The target is a DUF1488 domain-containing protein from Paraburkholderia, or possibly one domain of it: MLINFPSGPAFWTTNRTIAFAAFVDGVEVICELSLEAIEEHFGASRSRRDSMIAAFDRHRSRIEAVAQRVIPQRLAAGRCPLFSRDFY

The starting binder is a nanobody, numbered sequentially along its chain: QVQLQESGGGLVQAGGSLRLSCAASGTIYRLPIMGWYRQAPGKQREWVAGILISGDTEYADFVKGRFTISRDNAKNTVFLQMNSLKPEDTAVYYCNRVGATDDDPDTPWGKGTQVTVSS

Folding the sequences together gives this model.
Amino acid sequence: MLINFPSGPAFWTTNRTIAFAAFVDGVEVICELSLEAIEEHFGASRSRRDSMIAAFDRHRSRIEAVAQRVIPQRLAAGRCPLFSRDFY
Amino acid sequence: QVQLQESGGGLVQAGGSLRLSCAASGTIYRLPIMGWYRQAPGKQREWVAGILISGDTEYADFVKGRFTISRDNAKNTVFLQMNSLKPEDTAVYYCNRVGATDDDPDTPWGKGTQVTVSS
Repeated sequence: MLINFPSGPAFWTTNRTIAFAAFVDGVEVICELSLEAIEEHFGASRSRRDSMIAAFDRHRSRIEAVAQRVIPQRLAAGRCPLFSRDFY
Repeated sequence: QVQLQESGGGLVQAGGSLRLSCAASGTIYRLPIMGWYRQAPGKQREWVAGILISGDTEYADFVKGRFTISRDNAKNTVFLQMNSLKPEDTAVYYCNRVGATDDDPDTPWGKGTQVTVSS
């Protein structure tokens, strides 16, 4: 399974997540990182868009490394959710 | 391979509006994350706006509420409503998925649509 992460925008979603793209064997999928995980592990303490996006951008490589580890076990229907527990 | 065709550009005076369309055809599949990009002469192509298949959107800072991206998933079409246009918005506008490369084998770049904003 080949996983890579394009550079590109992060999306604040109506599901209270930050969404970003991954390619899994050349197929585009959506990773969604819970706002709880960002708050707990990356120092954003409010549900403000700028703060959450900035925290995501600052820690993006670590978030993508976690996603790369989790995708093989959790990818379903083109989506891969990430939770606070994935960062311990 | 997906074919992308942009339309709706033209010449408009500053303060004016245009609505761009991006039709996707060919070997059709989900397009989970689509975007609009622009390229002015002598500059690199830059991201303008993006939209998830769910409808969630994001915009570049220079848009600041002037542009609205939308999509019709049934028709594989993405739109960009451009309001309060400024001369610095003059560029060729393109649509593509996030992460498309310059010679992308799956979603080649279209010809784009020229937007020219006069003062």

The site is a set of target strands carrying Phe11, Ala21, Phe23, Glu28 and Ile30, bordered by loops at Pro9 and Thr14. All structures here are computed, and every effect on binding is a judgment drawn from a predicted interface, not a measurement. Changed residues are always the binder's, and the starting design is the first lead.

## Candidate 1: positions 50 and 56

In CDR2, Gly50 goes to Met and Asp56 to Asn. Gly50 grazes the target's Phe11, while Asp56 rests on target Thr13 and hydrogen-bonds to the Thr14 backbone. Predicted binding is sharply reduced, and no reliable pose emerges. Methionine may crowd Phe11, but the two changes cannot be separated.

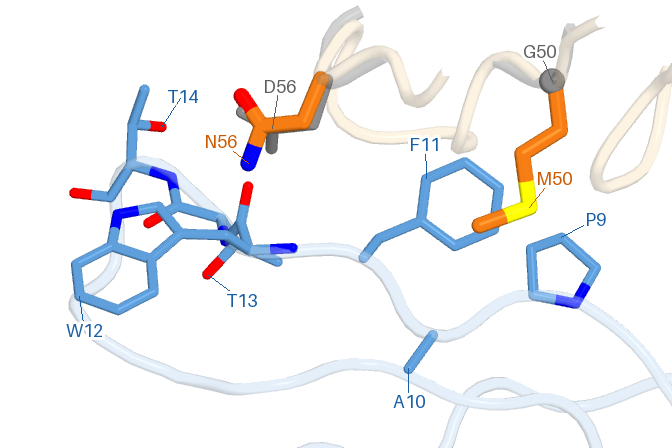
Gly50 to Met and Asp56 to Asn, overlaid on the lead's pose near Phe11, Thr13 and Thr14, with old side chains gray, new ones orange and target residues blue. Each close-up shows one of several predicted models, with close polar atoms joined by dashes; the text counts only contacts that most of the models share.

## Candidate 2: position 58

Glu58 in CDR2 becomes Asn. The glutamate lies against target Phe11, hydrogen-bonds to the Trp12 backbone and forms a salt bridge with Arg49. Computed binding goes down. Asparagine keeps Phe11 and hydrogen-bonds to the Ala10 backbone and Arg49, so it perhaps retains the cost of burying a polar group without the charge pairing.

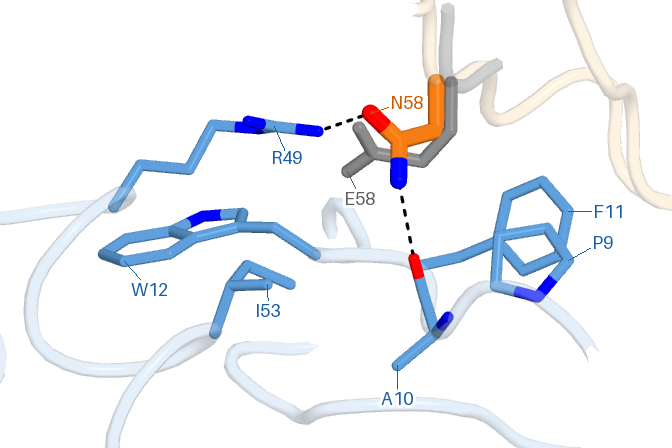
Glu58 to Asn, with target Ala10, Phe11, Trp12 and Arg49.

## Candidate 3: positions 32 and 33

CDR1 takes Pro32 to Gly and Ile33 to Val. Both original residues contact target Glu28 and Ile30, and Ile33 also reaches Phe11 and Ala21. The modelled interface deteriorates badly, leaving the binder's placement uncertain. Lost nonpolar surface or a looser loop could be responsible.

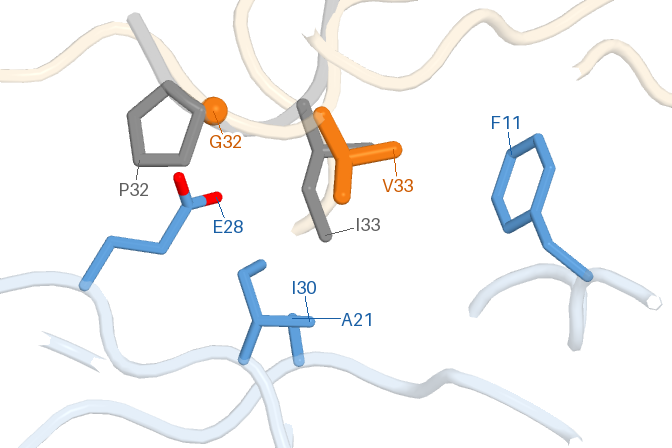
Pro32 to Gly and Ile33 to Val, with target Phe11, Ala21, Glu28 and Ile30.

## Candidate 4: positions 32 and 98

Pro32, on target Glu28 and Ile30, changes to Leu, and CDR3's Val98, on target Pro9, changes to Pro. Predicted affinity is far lower, with no dependable pose. Removing or adding a proline alters backbone freedom, so either loop may be distorted.

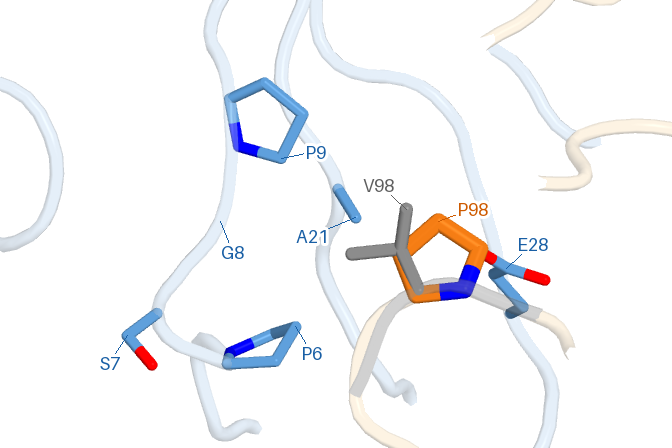
Val98 to Pro, overlaid on the lead's pose near target Gly8 and Pro9.

## Candidate 5: positions 52 and 98

Here CDR2's Leu52 goes to Tyr and Val98 to Arg, replacing the residues against target Phe11 and Pro9 respectively. The pair is predicted to impair binding severely. The nanobody docks differently, with Tyr52 on target Thr13 and bonded to the Thr14 backbone, and Arg98 on Phe11. The original arrangement may lack room for one or both.

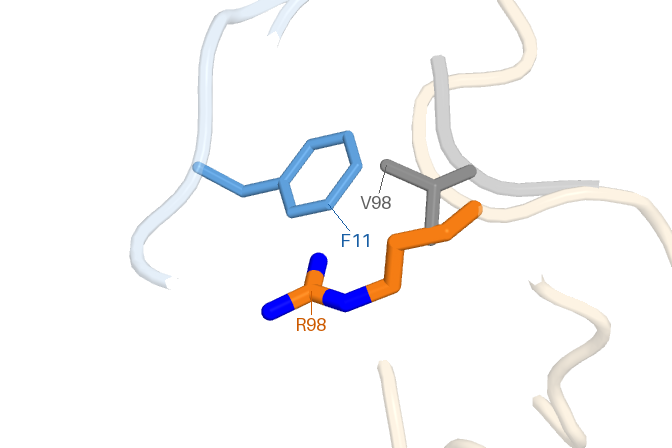
Val98 to Arg beside target Phe11, with the earlier binder overlaid on this candidate's pose.

## Candidate 6: position 58

Glu58 to Ala replaces the side chain that meets target Phe11, Trp12 and Arg49. Predicted binding is improved, and this becomes the current lead. Alanine keeps only the Phe11 contact. Since it outdoes both glutamate and asparagine, polar bonds here probably fail to repay the cost of shedding water, whereas a methyl group suits the aromatic ring.

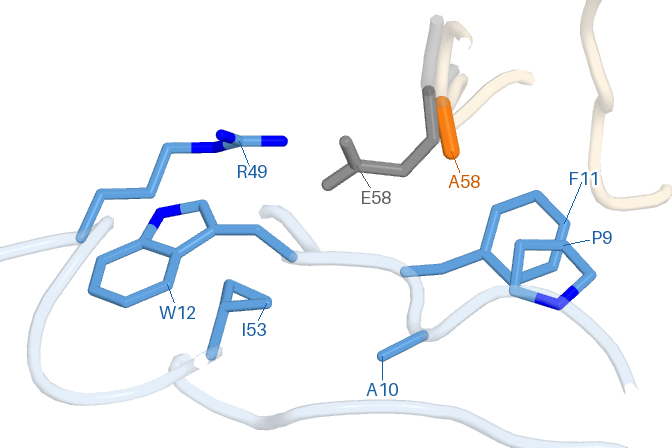
Glu58 to Ala, with target Phe11, Trp12 and Arg49.

## Candidate 7: position 50

Gly50, at the fringe of target Phe11, becomes Pro. Computed binding drops steeply, and the complex has no trustworthy pose. Proline adds bulk and removes a backbone NH, which may disturb the strand entering CDR2.

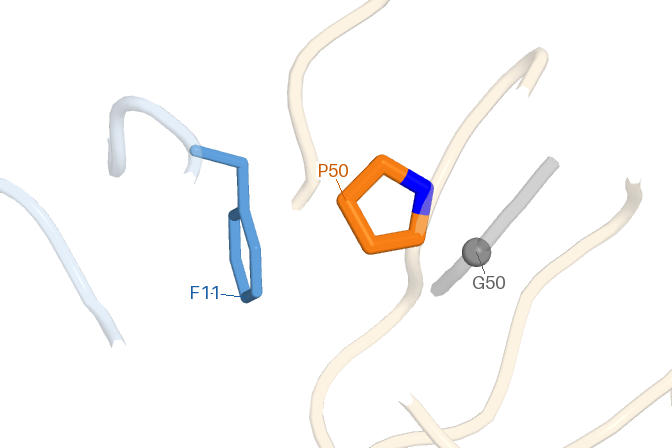
Gly50 to Pro, beside target Phe11.

## Candidate 8: position 52

Leu52 to Tyr now comes alone, at its contact with target Phe11. Predicted affinity is much lower, and the binder finds no convincing position. Tyrosine is thus harmful without Arg98, probably because its long, rigid ring cannot fit where leucine does.

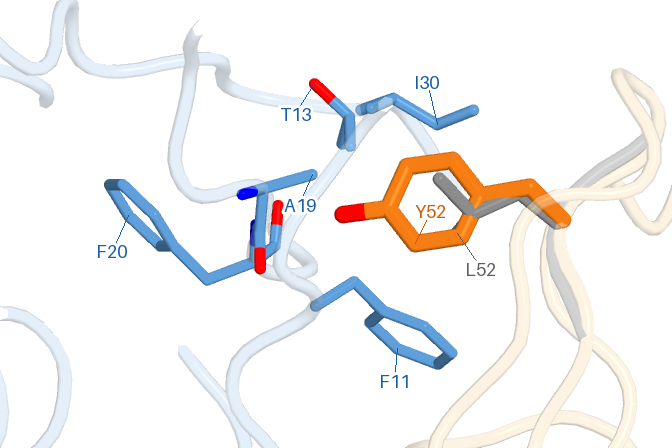
Leu52 to Tyr, overlaid on the lead's pose near target Phe11, Thr13, Ala19 and Ile30.

## Candidate 9: position 50

Gly50 to Phe puts a ring where glycine just brushes target Phe11. The modelled interface deteriorates greatly, again without a settled pose. Taken with methionine and proline, this suggests that Phe11 approaches too closely to leave room for such side chains.

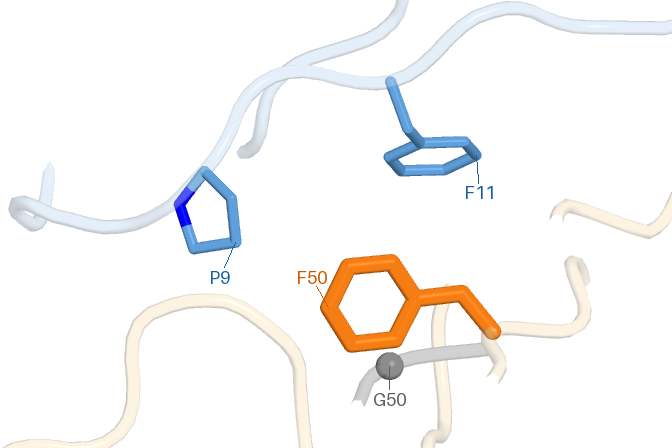
Gly50 to Phe, with target Pro9 and Phe11.

## Candidate 10: position 33

Ile33, nestled among the target's Phe11, Ala21 and Ile30, changes to Leu. Predicted binding is heavily reduced, and no pose is credible. The two residues are isomers, so the fit likely depends on isoleucine's exact shape rather than hydrophobicity alone.

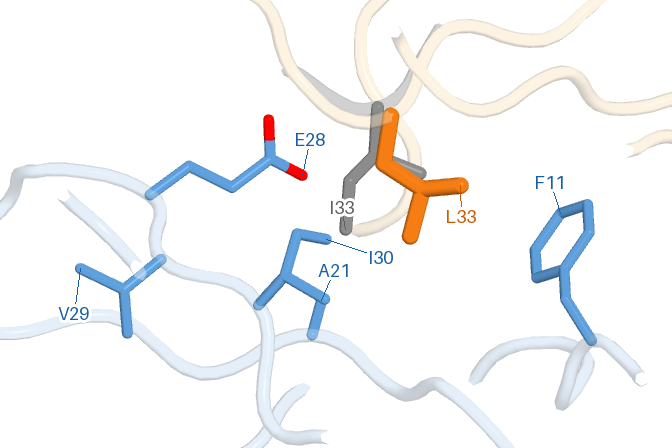
Ile33 to Leu, with target Phe11, Ala21, Glu28 and Ile30.

## Candidate 11: position 97

Arg97 in CDR3 lies against target Phe23 and Glu28, and is changed to Asn. Computed binding goes down a long way. Asparagine still meets Glu28 but loses Phe23. Arginine's reach to the ring and its positive charge near the glutamate probably both matter.

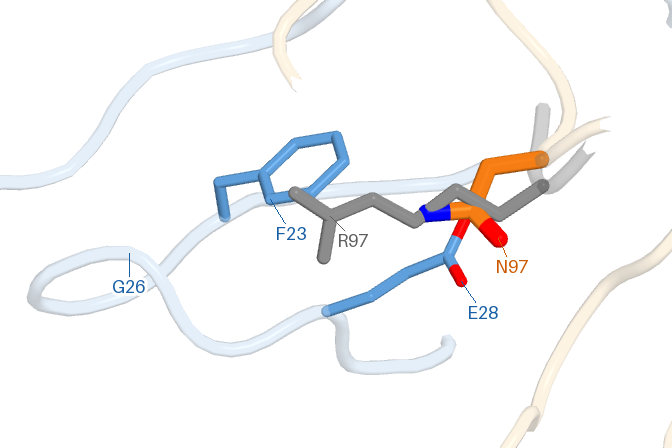
Arg97 to Asn, with target Phe23, Gly26 and Glu28.

## Candidate 12: position 54

Ser54, a CDR2 residue with no persistent target contact, becomes Asn. The modelled interface improves, and Asn54 joins Ala58 in the current lead. It lightly touches target Thr14 and Asn15, while the binder's Asp56 gains packing against Thr14. The longer side chain may help seat CDR2 against this polar loop.

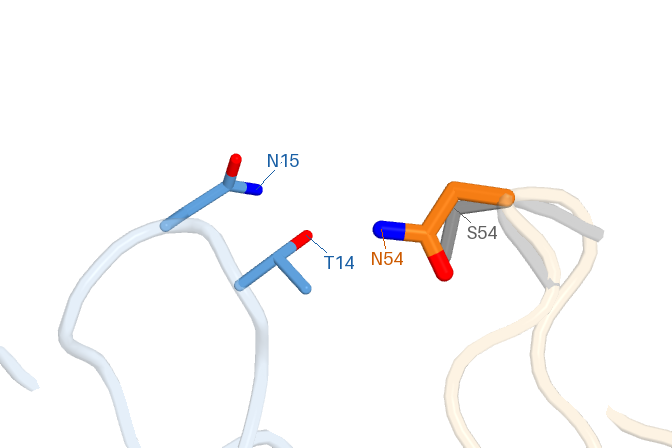
Ser54 to Asn, with target Thr14 and Asn15.

## Candidate 13: position 28

Ile28 to Asn alters a CDR1 residue that makes no lasting contact with the target. Predicted binding is essentially unchanged, so the current lead stays. Asparagine is equally uninvolved, as expected away from the interface.

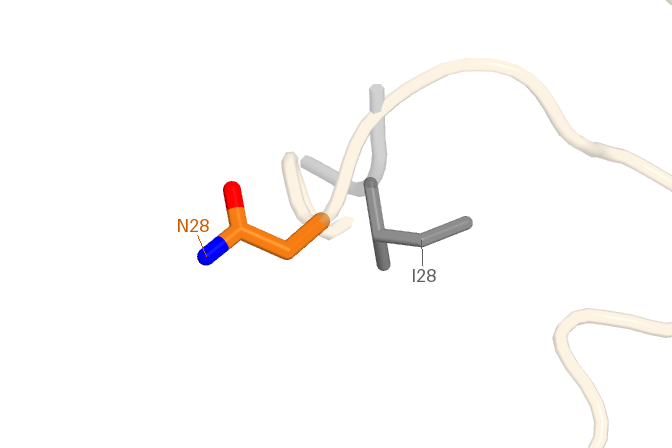
Ile28 to Asn, with no target residue near enough to draw.

## Candidate 14: position 31

Leu31 in CDR1, which only skims target Glu28, goes to Tyr. This is predicted to impair binding strongly. Tyrosine makes the same glancing contact, so the contacts do not explain the loss.

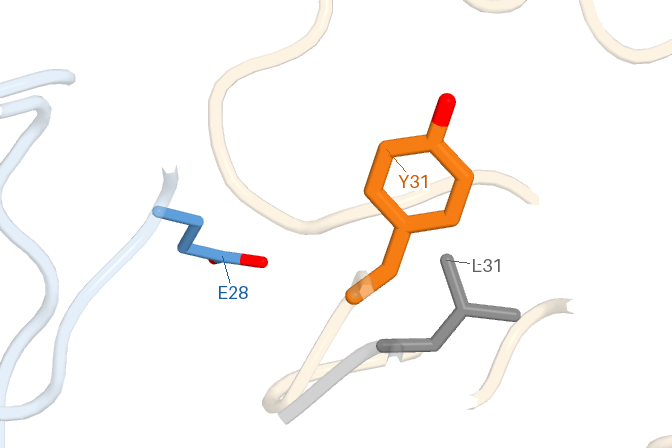
Leu31 to Tyr, beside target Glu28.

## Candidate 15: positions 28 and 31

Ile28 to Asn is combined with Leu31 to Phe; the isoleucine is clear of the target and the leucine brushes target Glu28. Predicted affinity is higher, and both changes enter the current lead. Their own contacts stay the same, but target Glu28 gains a hydrogen bond from the binder's Tyr29 and a salt bridge with Arg97.

Asn28 alone was neutral, which points to Phe31, though it is never tested separately. Its ring may position neighbouring side chains in a way that tyrosine, with its extra hydroxyl, cannot.

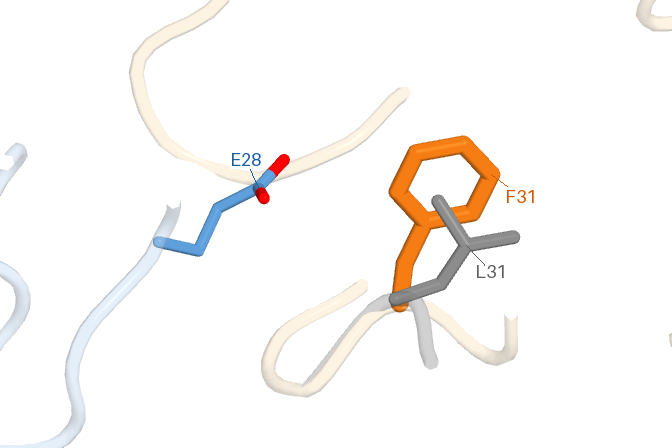
Leu31 to Phe, beside target Glu28.

## Candidate 16: positions 52 and 57

CDR2 takes Leu52 to Ile and Thr57 to Ser. Leu52 presses on target Phe11, and Thr57 grazes Phe11 and Trp12. Computed binding falls markedly. Ile52 still meets Phe11 and Ser57 skims Phe11 and target Arg49, yet the binder's Tyr29 and Arg97 both release target Glu28. Either change might shift the whole binder enough to disturb that side.

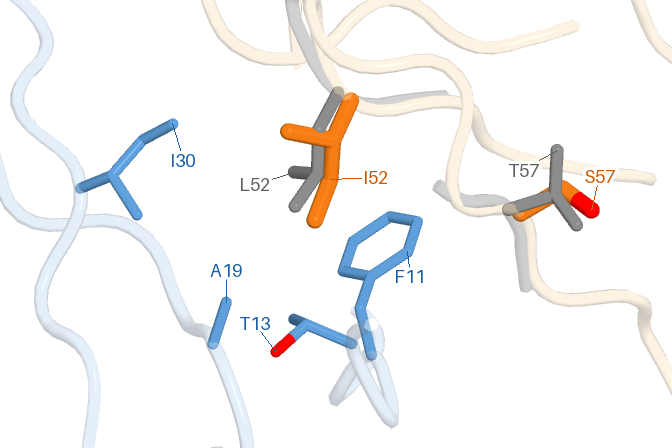
Leu52 to Ile and Thr57 to Ser, with target Phe11, Thr13, Ala19 and Ile30.

## Candidate 17: position 32

Pro32, resting on target Glu28 and Ile30, becomes Ser. The modelled interface deteriorates substantially. Serine keeps Ile30 and hydrogen-bonds to Glu28 through both backbone and side chain, but the binder's Tyr29 and Arg97 lose that glutamate. Proline's rigidity probably holds CDR1 in a productive shape, consistent with the glycine and leucine candidates.

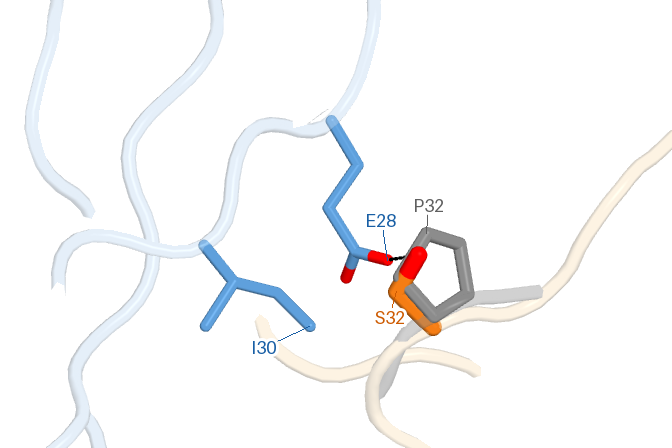
Pro32 to Ser, with target Glu28 and Ile30.

## Candidate 18: positions 29 and 58

The binder's Tyr29, hydrogen-bonded to target Glu28, goes to Leu, and Ala58, against target Phe11, returns to Glu. Predicted binding is greatly reduced. Glu58 recovers its bonds to target Trp12 and Arg49, but Leu29 makes no steady contact and Arg97 leaves Glu28. Glutamate already fared worse than alanine, and losing the tyrosine hydroxyl may compound that.

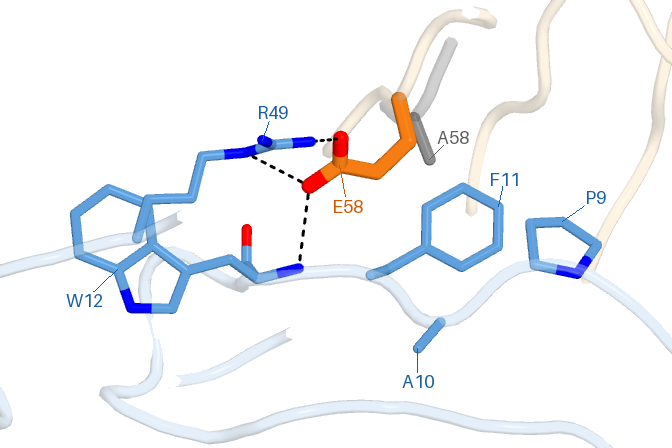
Ala58 to Glu, with target Phe11, Trp12 and Arg49.

## Candidate 19: position 97

Arg97 to Asn is tried again, now that the arginine forms a salt bridge with target Glu28 besides packing on it and Phe23. Predicted affinity is far lower. Asparagine hardly reaches either, and although the binder's Ile33 gains contact with Glu28, Tyr29 loses its hydrogen bond. The arginine seems to support that whole arrangement.

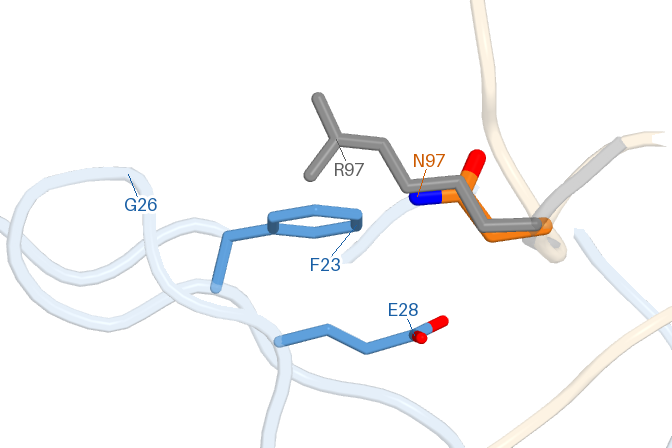
Arg97 to Asn, with target Phe23, Gly26 and Glu28.

## The final design

The best design is candidate 15, carrying Ile28 to Asn, Leu31 to Phe, Ser54 to Asn and Glu58 to Ala. Its interface is confidently modelled, and predicted binding is much improved over the start.

Its sequence is: QVQLQESGGGLVQAGGSLRLSCAASGTNYRFPIMGWYRQAPGKQREWVAGILINGDTAYADFVKGRFTISRDNAKNTVFLQMNSLKPEDTAVYYCNRVGATDDDPDTPWGKGTQVTVSS

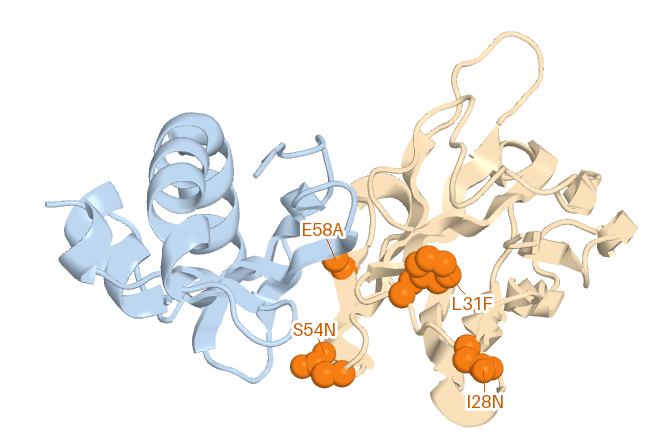
The final complex, with the target pale blue, the binder pale orange and side chains that differ from the start as orange spheres.

## What this target wants

The predictions favor a close, nonpolar fit around target Phe11, from the binder's Ile33, Leu52 and a small Ala58, with Gly50 leaving space. Trp47 and Val98 cover target Pro9, though neither is tested alone. At the polar loop around target Thr14, they favor Asn54 alongside the hydrogen-bonding Asp56.

Target Glu28 is best served by the binder's Tyr29 hydroxyl and the long, positive Arg97, which also reaches target Phe23. Rigid Pro32 against target Ile30, and Phe31 paired with Asn28, appear to support this.

The predictions disfavor bulk or proline at binder position 50, tyrosine at 31 or 52, reshaping Ile33, replacing Pro32 and shortening Arg97. They also warn against adding polar bonds for their own sake, since Glu58 and Ser32 each make them and still give lower computed binding.